# Substitutions in a minibinder against the flagellar chaperone FliS

The target is FliS, a flagellar secretion chaperone from Leptospiraceae: MSLARKTGASAYNEYKANEISTVSQIKLIVMLFDGAIRFLGVAKDNMTPRKYDVVNANIIKTQDIITELLLSLNMEEGKEVANNLLSLYIYLKKRLLEANMRKDKAIIEECIKILGELKHSWEDLEKKEPQAPSQSAGSRPTGISITG

The starting design is a 68-residue minibinder: SRALIREKIAVKERLIREFAEERAETQVLYNANRGSKAAAGYKAQIDFLDEAMGLLRKLKAQNEAQLQ

Here is the predicted structure of the unmutated complex.
């Protein structure tokens, strides 16, 4: 018992560390879209002068999510598709800044709709590739073609 | 570039803190609503945030390794 423990247990423990798979990266992207929609929902539901601090905080949290998605784009291969997603993320960041400056709930609703469409596209990809290899996270929704 | 990698790390650090704040707020609501039907939703949100933060920490560690 003790000889086998000293040799086998040490080697197997070193290999149990979990690495992020492509499936886990797709799952995180869906979770980021879901979180962004949730933060914007809070901002939308609290759009009154007494709660503008809540609105501001939740728009900022959404901005951080969009920045993470933007920074995860693979700009080296599918140049046209990656540029389209980049432009969309920049549009969202600008619209959310405007929504916060103007306290305009309609702009928040527009952004929620766009994020929901992106989330749905990534959810479809998650269902179709539970074990299949994928190239890059963050730029591969089914409704938006990525070639890379 | 090393500057891009540092920015990726910084954003993940902010997101982890922001999700931890939401988790803490949700935990208070969960504790206040134990035994009611609302508790299941708060528990699901806590589990979501724990998983998202775990994945973000792993990806941050990968970015940190890239600086070496």
């Amino acid at each position: 018992m003790s000889l086998a423990r000293k040799t086998g247990a040490s080697a197997y423990n070193e290999y149990k560390a979990n690495e992020i798979s492509t499936v886990s990266q797709i799952k995180l992207i869906v979770m980021l879209f879901d979180g962004a929609i949730r933060f914007l929902g809070v901002a939308k539901d609290n759009m009154t002068p007494r709660k503008y601090d809540v609105v501001n905080a939740n728009i900022i949290k959404t901005q951080d999510i969009i920045t993470e998605l933007l920074l995860s784009l693979n700009m080296e291969e599918g140049k046209e598709v990656a540029n389209n997603l980049l432009s969309l993320y920049i549009y969202l960041k600008k619209r959310l800044l405007e929504a916060n400056m103007r306290k305009d709930k309609a702009i928040i609703e527009e952004c929620i709709k766009i994020l929901g469409e992106l989330k749905h596209s990534w959810e479809d990809l998650e269902k179709k590739e539970p074990q299949a290899p994928s190239q890059s996270a963050g730029s591969r929704p089914t409704g938006i073609s990525i070639t890379g | 570039s090393r500057a891009l990698i540092r920015e990726k790390i910084a954003v993940k650090e902010r997101l982890i803190r922001e999700f931890a704040e939401e988790r803490a707020e949700t935990q208070v609501l969960y504790n206040a609503n134990r035994g009611s039907k609302a508790a299941a939703g708060y528990k699901a949100q806590i589990d979501f945030l724990d998983e998202a933060m775990g994945l973000l920490r792993k990806l941050k560690a990968q970015n940190e390794a890239q600086l070496q």

The site on FliS is largely helical, with nonpolar Leu28, Met31, Leu32, Phe39, Ile65 and Leu71 set among charged Lys27, Asp34, Arg38, Lys61, Asp64 and Glu68. Binder helix 1 follows the target from Lys61 to Leu71 and reaches Phe39, while helix 2 covers the stretch from Ile20 to Arg38. All structures and effects described here are predictions from a model, and none has been tested experimentally.

## L15Q

As a result of L15Q, predicted affinity falls sharply. Leu15, in binder helix 1, rests against target Asp64, Ile65 and Glu68, whereas the glutamine mutant cannot be placed reliably on the target. A polar amide is probably a poor partner for Ile65.

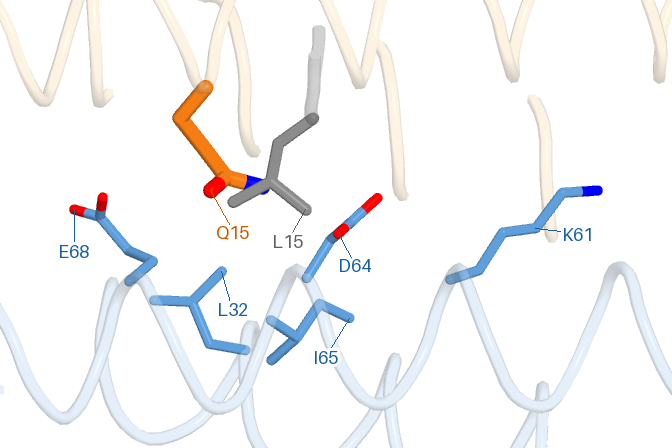
L15Q, with the old side chain in gray, the new one in orange, and target residues including Asp64, Ile65 and Glu68 in blue. These views use one predicted model apiece and draw its polar contacts as dashes; some don't hold up in repeat predictions, and the text doesn't count them.

## K8Q

For K8Q, the computed consequence is much worse binding. Binder Lys8 lies against target Leu71, presumably through its methylene groups, and glutamine leaves the binding mode uncertain. Either the long, flexible chain of lysine or its charge may matter.

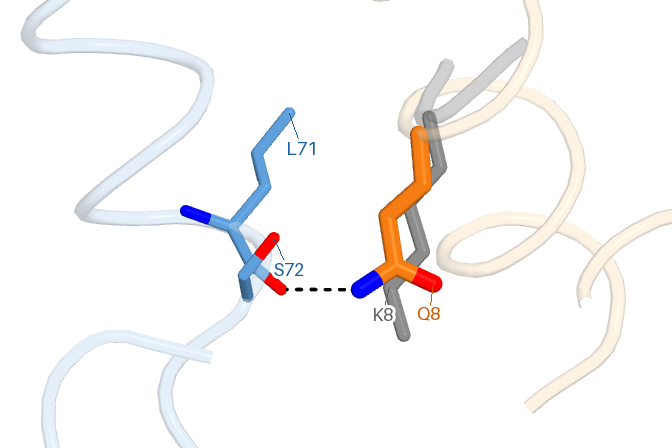
K8Q beside target Leu71 and Ser72.

## L4F

Predicted binding strength for the L4F mutant seems about level with the running best, still the starting design. Binder Leu4 only grazes target Leu71, while phenylalanine settles against it. The fuller contact at this edge of the site brings no evident benefit, so leucine stays.

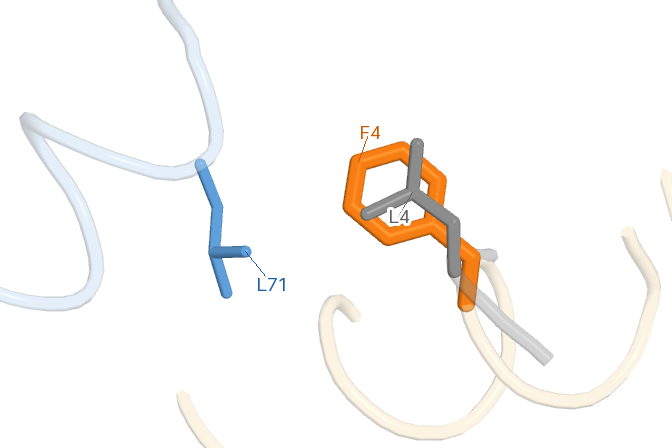
L4F beside target Leu71.

## F19V

The expectation is that F19V greatly weakens binding. Phe19 of binder helix 1 meets a hydrophobic cluster of target Leu32, Phe39 and Ile65. With valine no dependable complex emerges, plausibly because the short side chain cannot span that cluster.

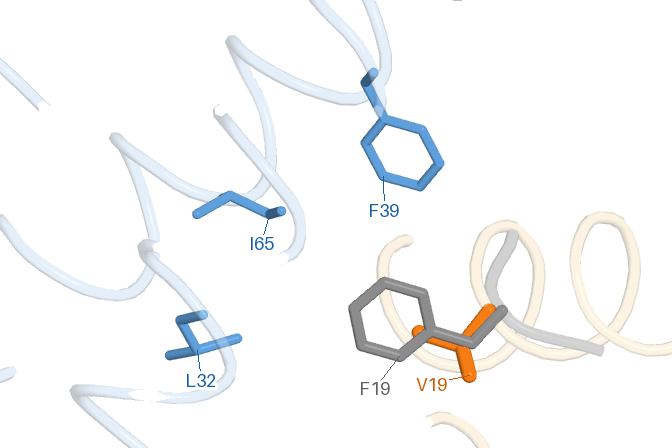
F19V laid onto the earlier design's pose, with target Leu32, Phe39 and Ile65.

## K8F

When introduced into this binder, K8F severely impairs modelled binding. The contact of Lys8 with target Leu71 gives way to an unresolved arrangement. Since phenylalanine fares poorly, as glutamine does, hydrophobicity alone seems unable to replace what lysine supplies.

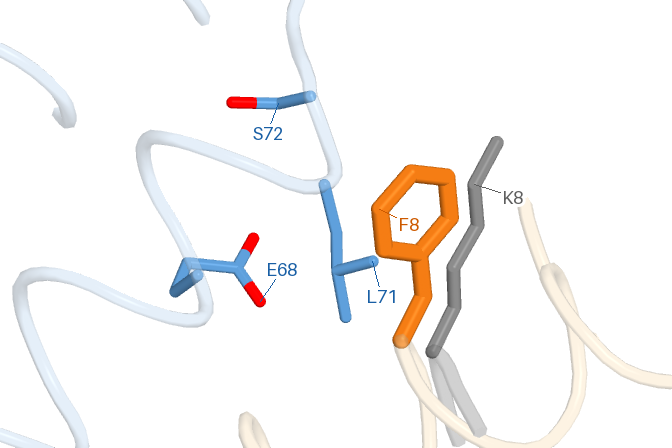
K8F near target Glu68, Leu71 and Ser72.

## F19D

F19D is predicted to weaken binding drastically. It replaces the ring facing target Leu32, Phe39 and Ile65 with a short carboxylate, and the mutant finds no convincing fit. The likely cost is lost nonpolar contact, as with valine, compounded by desolvation of a charge.

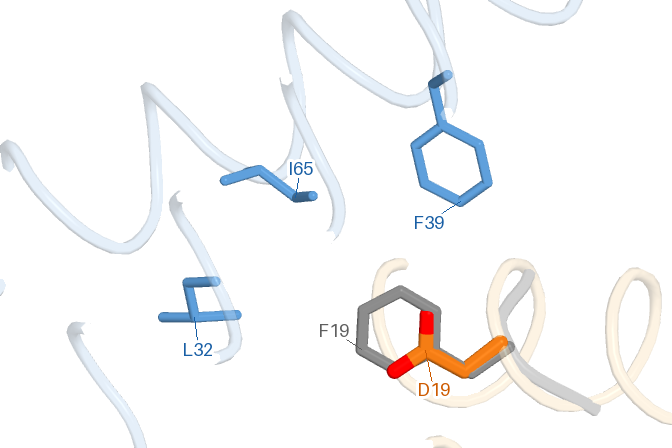
F19D overlaid on the earlier design's pose, with target Leu32, Phe39 and Ile65.

## L15F

As a result of L15F, computed affinity drops steeply. Phenylalanine preserves the nonpolar character of binder Leu15, yet yields no trustworthy placement. The space bounded by target Asp64, Ile65 and Glu68 appears to select for shape as well as hydrophobicity.

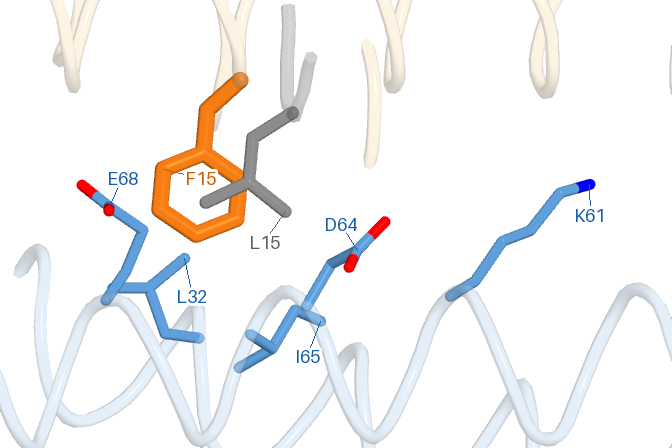
L15F among target Leu32, Lys61, Asp64, Ile65 and Glu68.

## L55W

For L55W, the modelled consequence is worse binding. Leu55, in binder helix 2, touches target Ile20 and Leu28; tryptophan keeps Leu28 but trades Ile20 for Ser24 and Lys27. Binder Leu59 also leaves Ile20, and binder Glu22 switches its salt bridge from target Arg38 to Lys61. The indole may force an adjustment that new contacts, including a hydrogen bond from binder Gln45 to Arg38, do not repay.

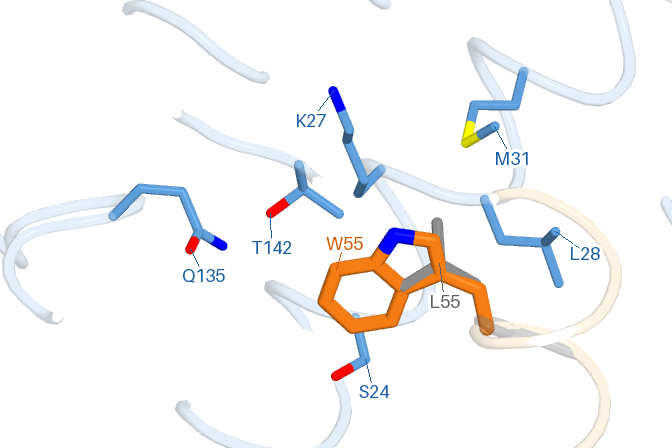
L55W with the old binder laid onto the new pose, near target Ser24, Lys27, Leu28 and Met31.

## I5T

Predicted binding strength for the I5T mutant is higher than for the running best. Neither isoleucine nor threonine at this helix 1 position makes lasting contact with the target. Far away, binder Gln62 gains a hydrogen bond to the backbone of target Asn18, but the local contacts do not explain the improvement. I5T is carried forward.

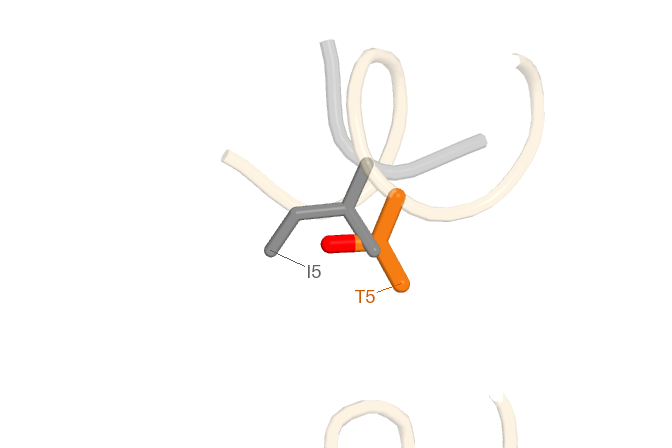
I5T, with no target residue near enough to be drawn.

## K8N

On the I5T background, K8N is expected to weaken binding greatly. Lysine's contact with target Leu71 is replaced by no clearly defined interface. Asparagine, glutamine and phenylalanine all lack both the positive charge and the slender aliphatic chain, so these mutants cannot tell us which feature counts.

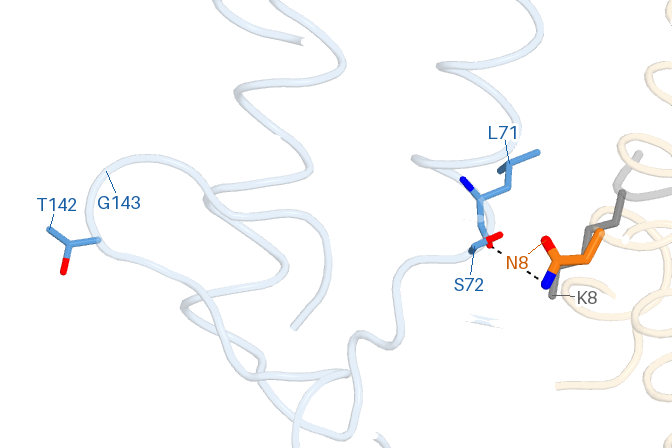
K8N with target Leu71, Ser72, Thr142 and Gly143.

## E51W

When introduced into the running best, E51W strongly impairs predicted binding. Glu51 of binder helix 2 lies against target Lys27 and Met31 and forms a salt bridge with the lysine. The tryptophan mutant has no settled orientation, perhaps because it removes the ion pair while adding considerable bulk.

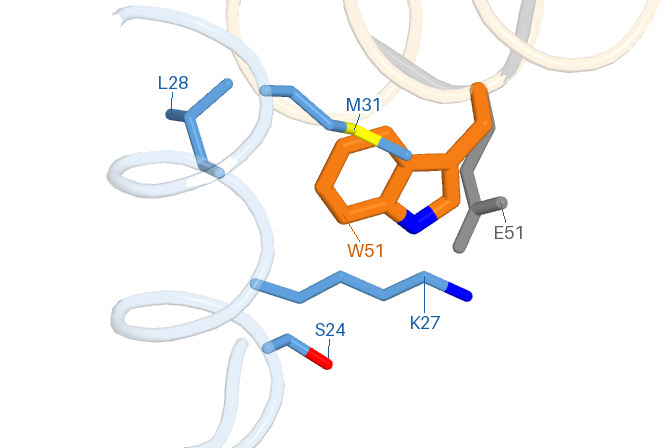
E51W laid onto the earlier design's pose, with target Ser24, Lys27, Leu28 and Met31.

## L15Y

L15Y greatly weakens computed binding. Where binder Leu15 fits against target Asp64, Ile65 and Glu68, tyrosine gives no credible bound structure. Together with L15F, this suggests that an aromatic ring is too large or too rigid here.

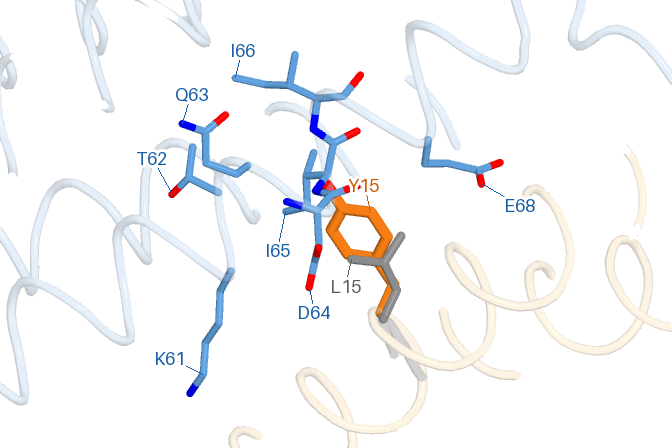
L15Y overlaid on the earlier design's pose, with target residues including Lys61, Asp64, Ile65 and Glu68.

## K58M

As a result of K58M, predicted affinity rises substantially. In the running best, Lys58 of binder helix 2 touches target Ala17; methionine instead meets Ile20, a plausible partner for an uncharged, flexible side chain.

Other contacts move too. Binder Val11 gains target Leu71, binder Leu55 gains Ser24, and binder Glu22 pairs with Lys61 in place of Arg38, while binder Ala52 and Leu59 lose Met31 and Ile20, respectively. The benefit may therefore be spread across the interface. I5T+K58M becomes the running best.

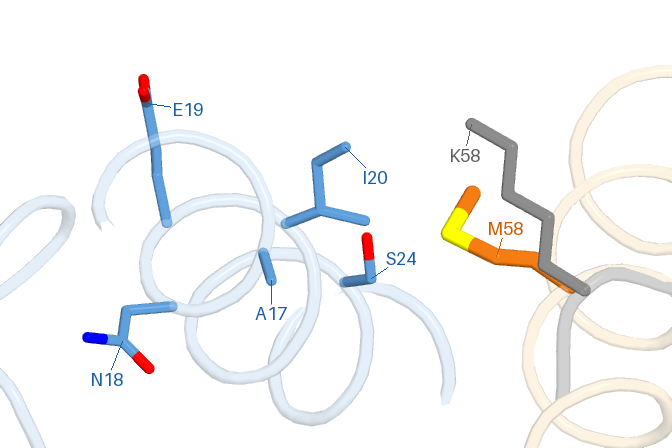
K58M near target Ala17, Asn18, Glu19, Ile20 and Ser24.

## Q45Y

For Q45Y, the computed consequence is better binding. Gln45 of binder helix 2 both leans on target Arg38 and hydrogen-bonds to it. Tyrosine retains only the packing, but its ring may offer the flat guanidinium group a broader surface. The gain comes even though binder Glu51 no longer rests against target Lys27, nor binder Met58 against Ile20. The running best is now I5T+Q45Y+K58M.

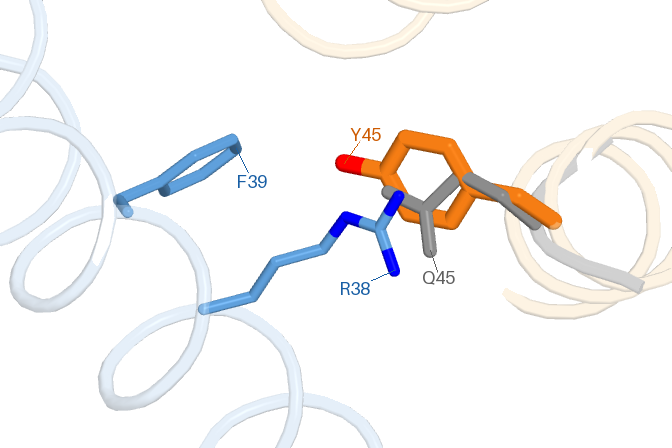
Q45Y beside target Arg38 and Phe39.

## E22W

Modelled binding strength for the E22W mutant is far lower than for the running best. Glu22 of binder helix 1 touches target Phe39 and forms a salt bridge with Lys61. Tryptophan spreads over Gly35, Arg38 and Phe39, and the binder shifts: its Val11, Phe48 and Leu55 lose target Leu71, Gly35 and Lys27, respectively. Although new polar contacts form elsewhere, the large ring seems to push the helices out of their preferred seating.

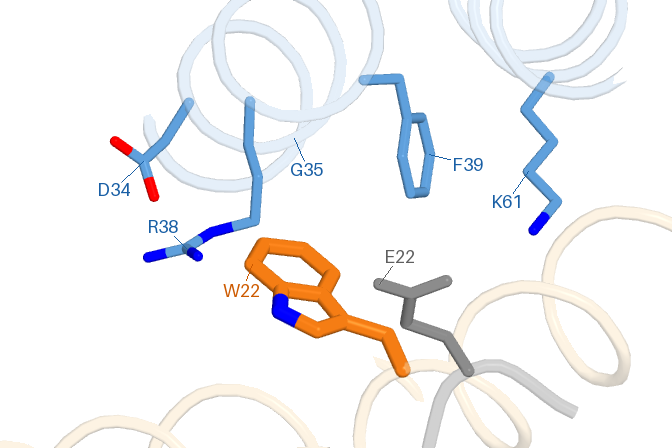
E22W among target Asp34, Gly35, Arg38, Phe39 and Lys61.

## E22P

The expectation is that E22P leaves binding about unchanged. Proline keeps the contact with target Phe39, and neighboring binder Glu21 takes over the salt bridge to Lys61. Binder Phe19 loses target Leu32, while binder Glu51 and Leu59 gain Lys27 and Leu28. Proline often strains a helix, so its tolerance here suggests that modest size matters more than charge at this position. Glu22 is retained.

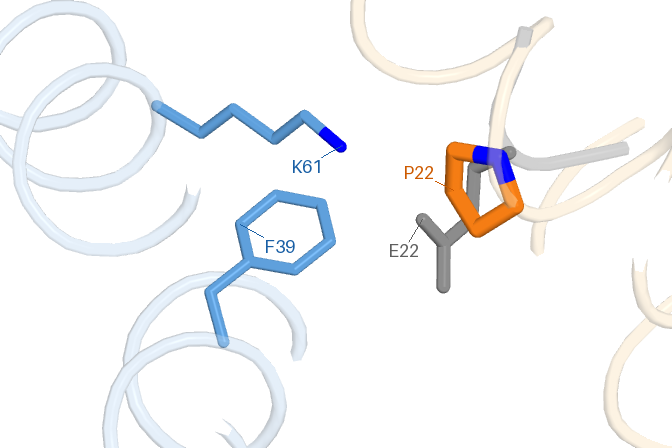
E22P beside target Phe39 and Lys61.

## A52L

When introduced into the running best, A52L impairs predicted binding. Ala52 of binder helix 2 sits against target Met31, and leucine reaches Leu32 as well. Binder Leu59 gains target Leu28, but binder Gln62 loses its hydrogen bond to Ser21. The extra volume may disturb a close approach between helices.

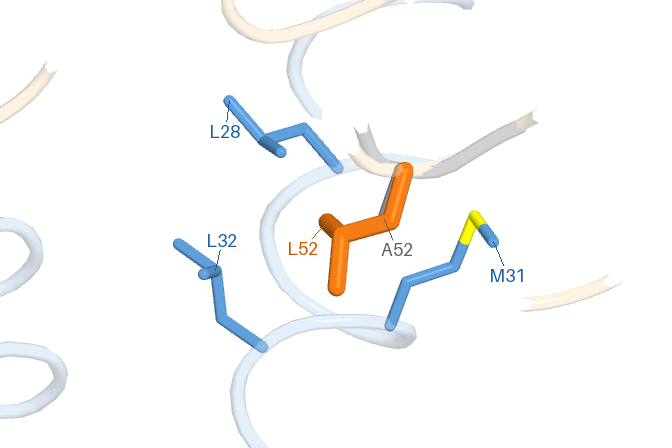
A52L with target Leu28, Met31 and Leu32.

## A52F

A52F is computed to weaken binding severely. With a benzyl group replacing the methyl that touches target Met31, the binder's position becomes indeterminate. The decline from alanine through leucine to phenylalanine is consistent with growing steric crowding.

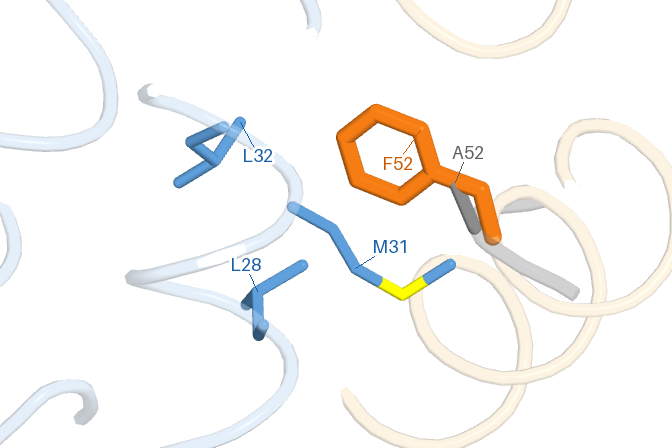
A52F with target Leu28, Met31 and Leu32.

## Y45S

As a result of Y45S, predicted affinity decreases. Serine forms a hydrogen bond to target Arg38 but gives up the packing of binder Tyr45. Both serine and glutamine make such a bond and both rank below tyrosine, suggesting that covering this arginine is worth more than hydrogen-bonding to it.

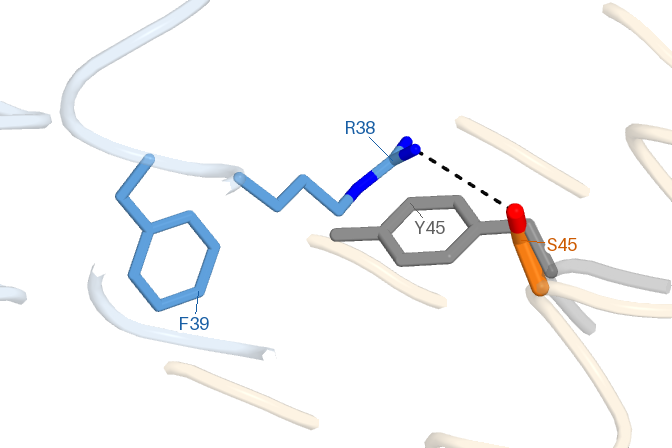
Y45S beside target Arg38 and Phe39.

## I5T+Q45Y+K58M and the preferences of the site

The best design overall is I5T+Q45Y+K58M, predicted to bind far better than the start: SRALTREKIAVKERLIREFAEERAETQVLYNANRGSKAAAGYKAYIDFLDEAMGLLRMLKAQNEAQLQ

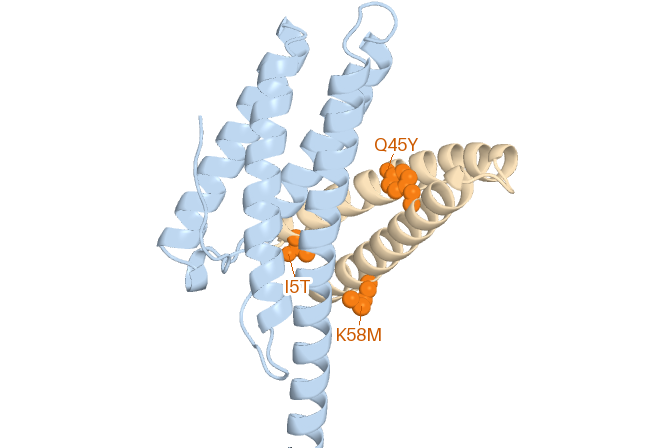
The whole final complex, with the target in pale blue, the binder in pale orange and the side chains changed by I5T+Q45Y+K58M as orange spheres.

On binder helix 1, the predictions favor Lys8 against target Leu71, Leu15 against Ile65 and its acidic neighbors, and aromatic Phe19 across Leu32, Phe39 and Ile65. Every replacement tried at these positions carries a large predicted penalty. Salt bridges from binder Lys12 to target Glu68 and binder Arg14 to target Asp64 flank this core, though no substitution tests them.

On helix 2, the predictions favor an aromatic Tyr45 against target Arg38, a small Ala52 against Met31, and an aliphatic Leu55 against Leu28. They also prefer methionine to lysine at binder position 58 and, back on helix 1, threonine to isoleucine at position 5, although neither keeps a steady target contact in the final complex.

The changes to avoid, on these predictions, are polar or aromatic replacements for binder Leu15, short side chains at position 19, loss of Lys8, enlargement of Ala52, and tryptophan at positions 22, 51 or 55. Reaching more of the FliS surface appears to help only where the side chain suits the space available.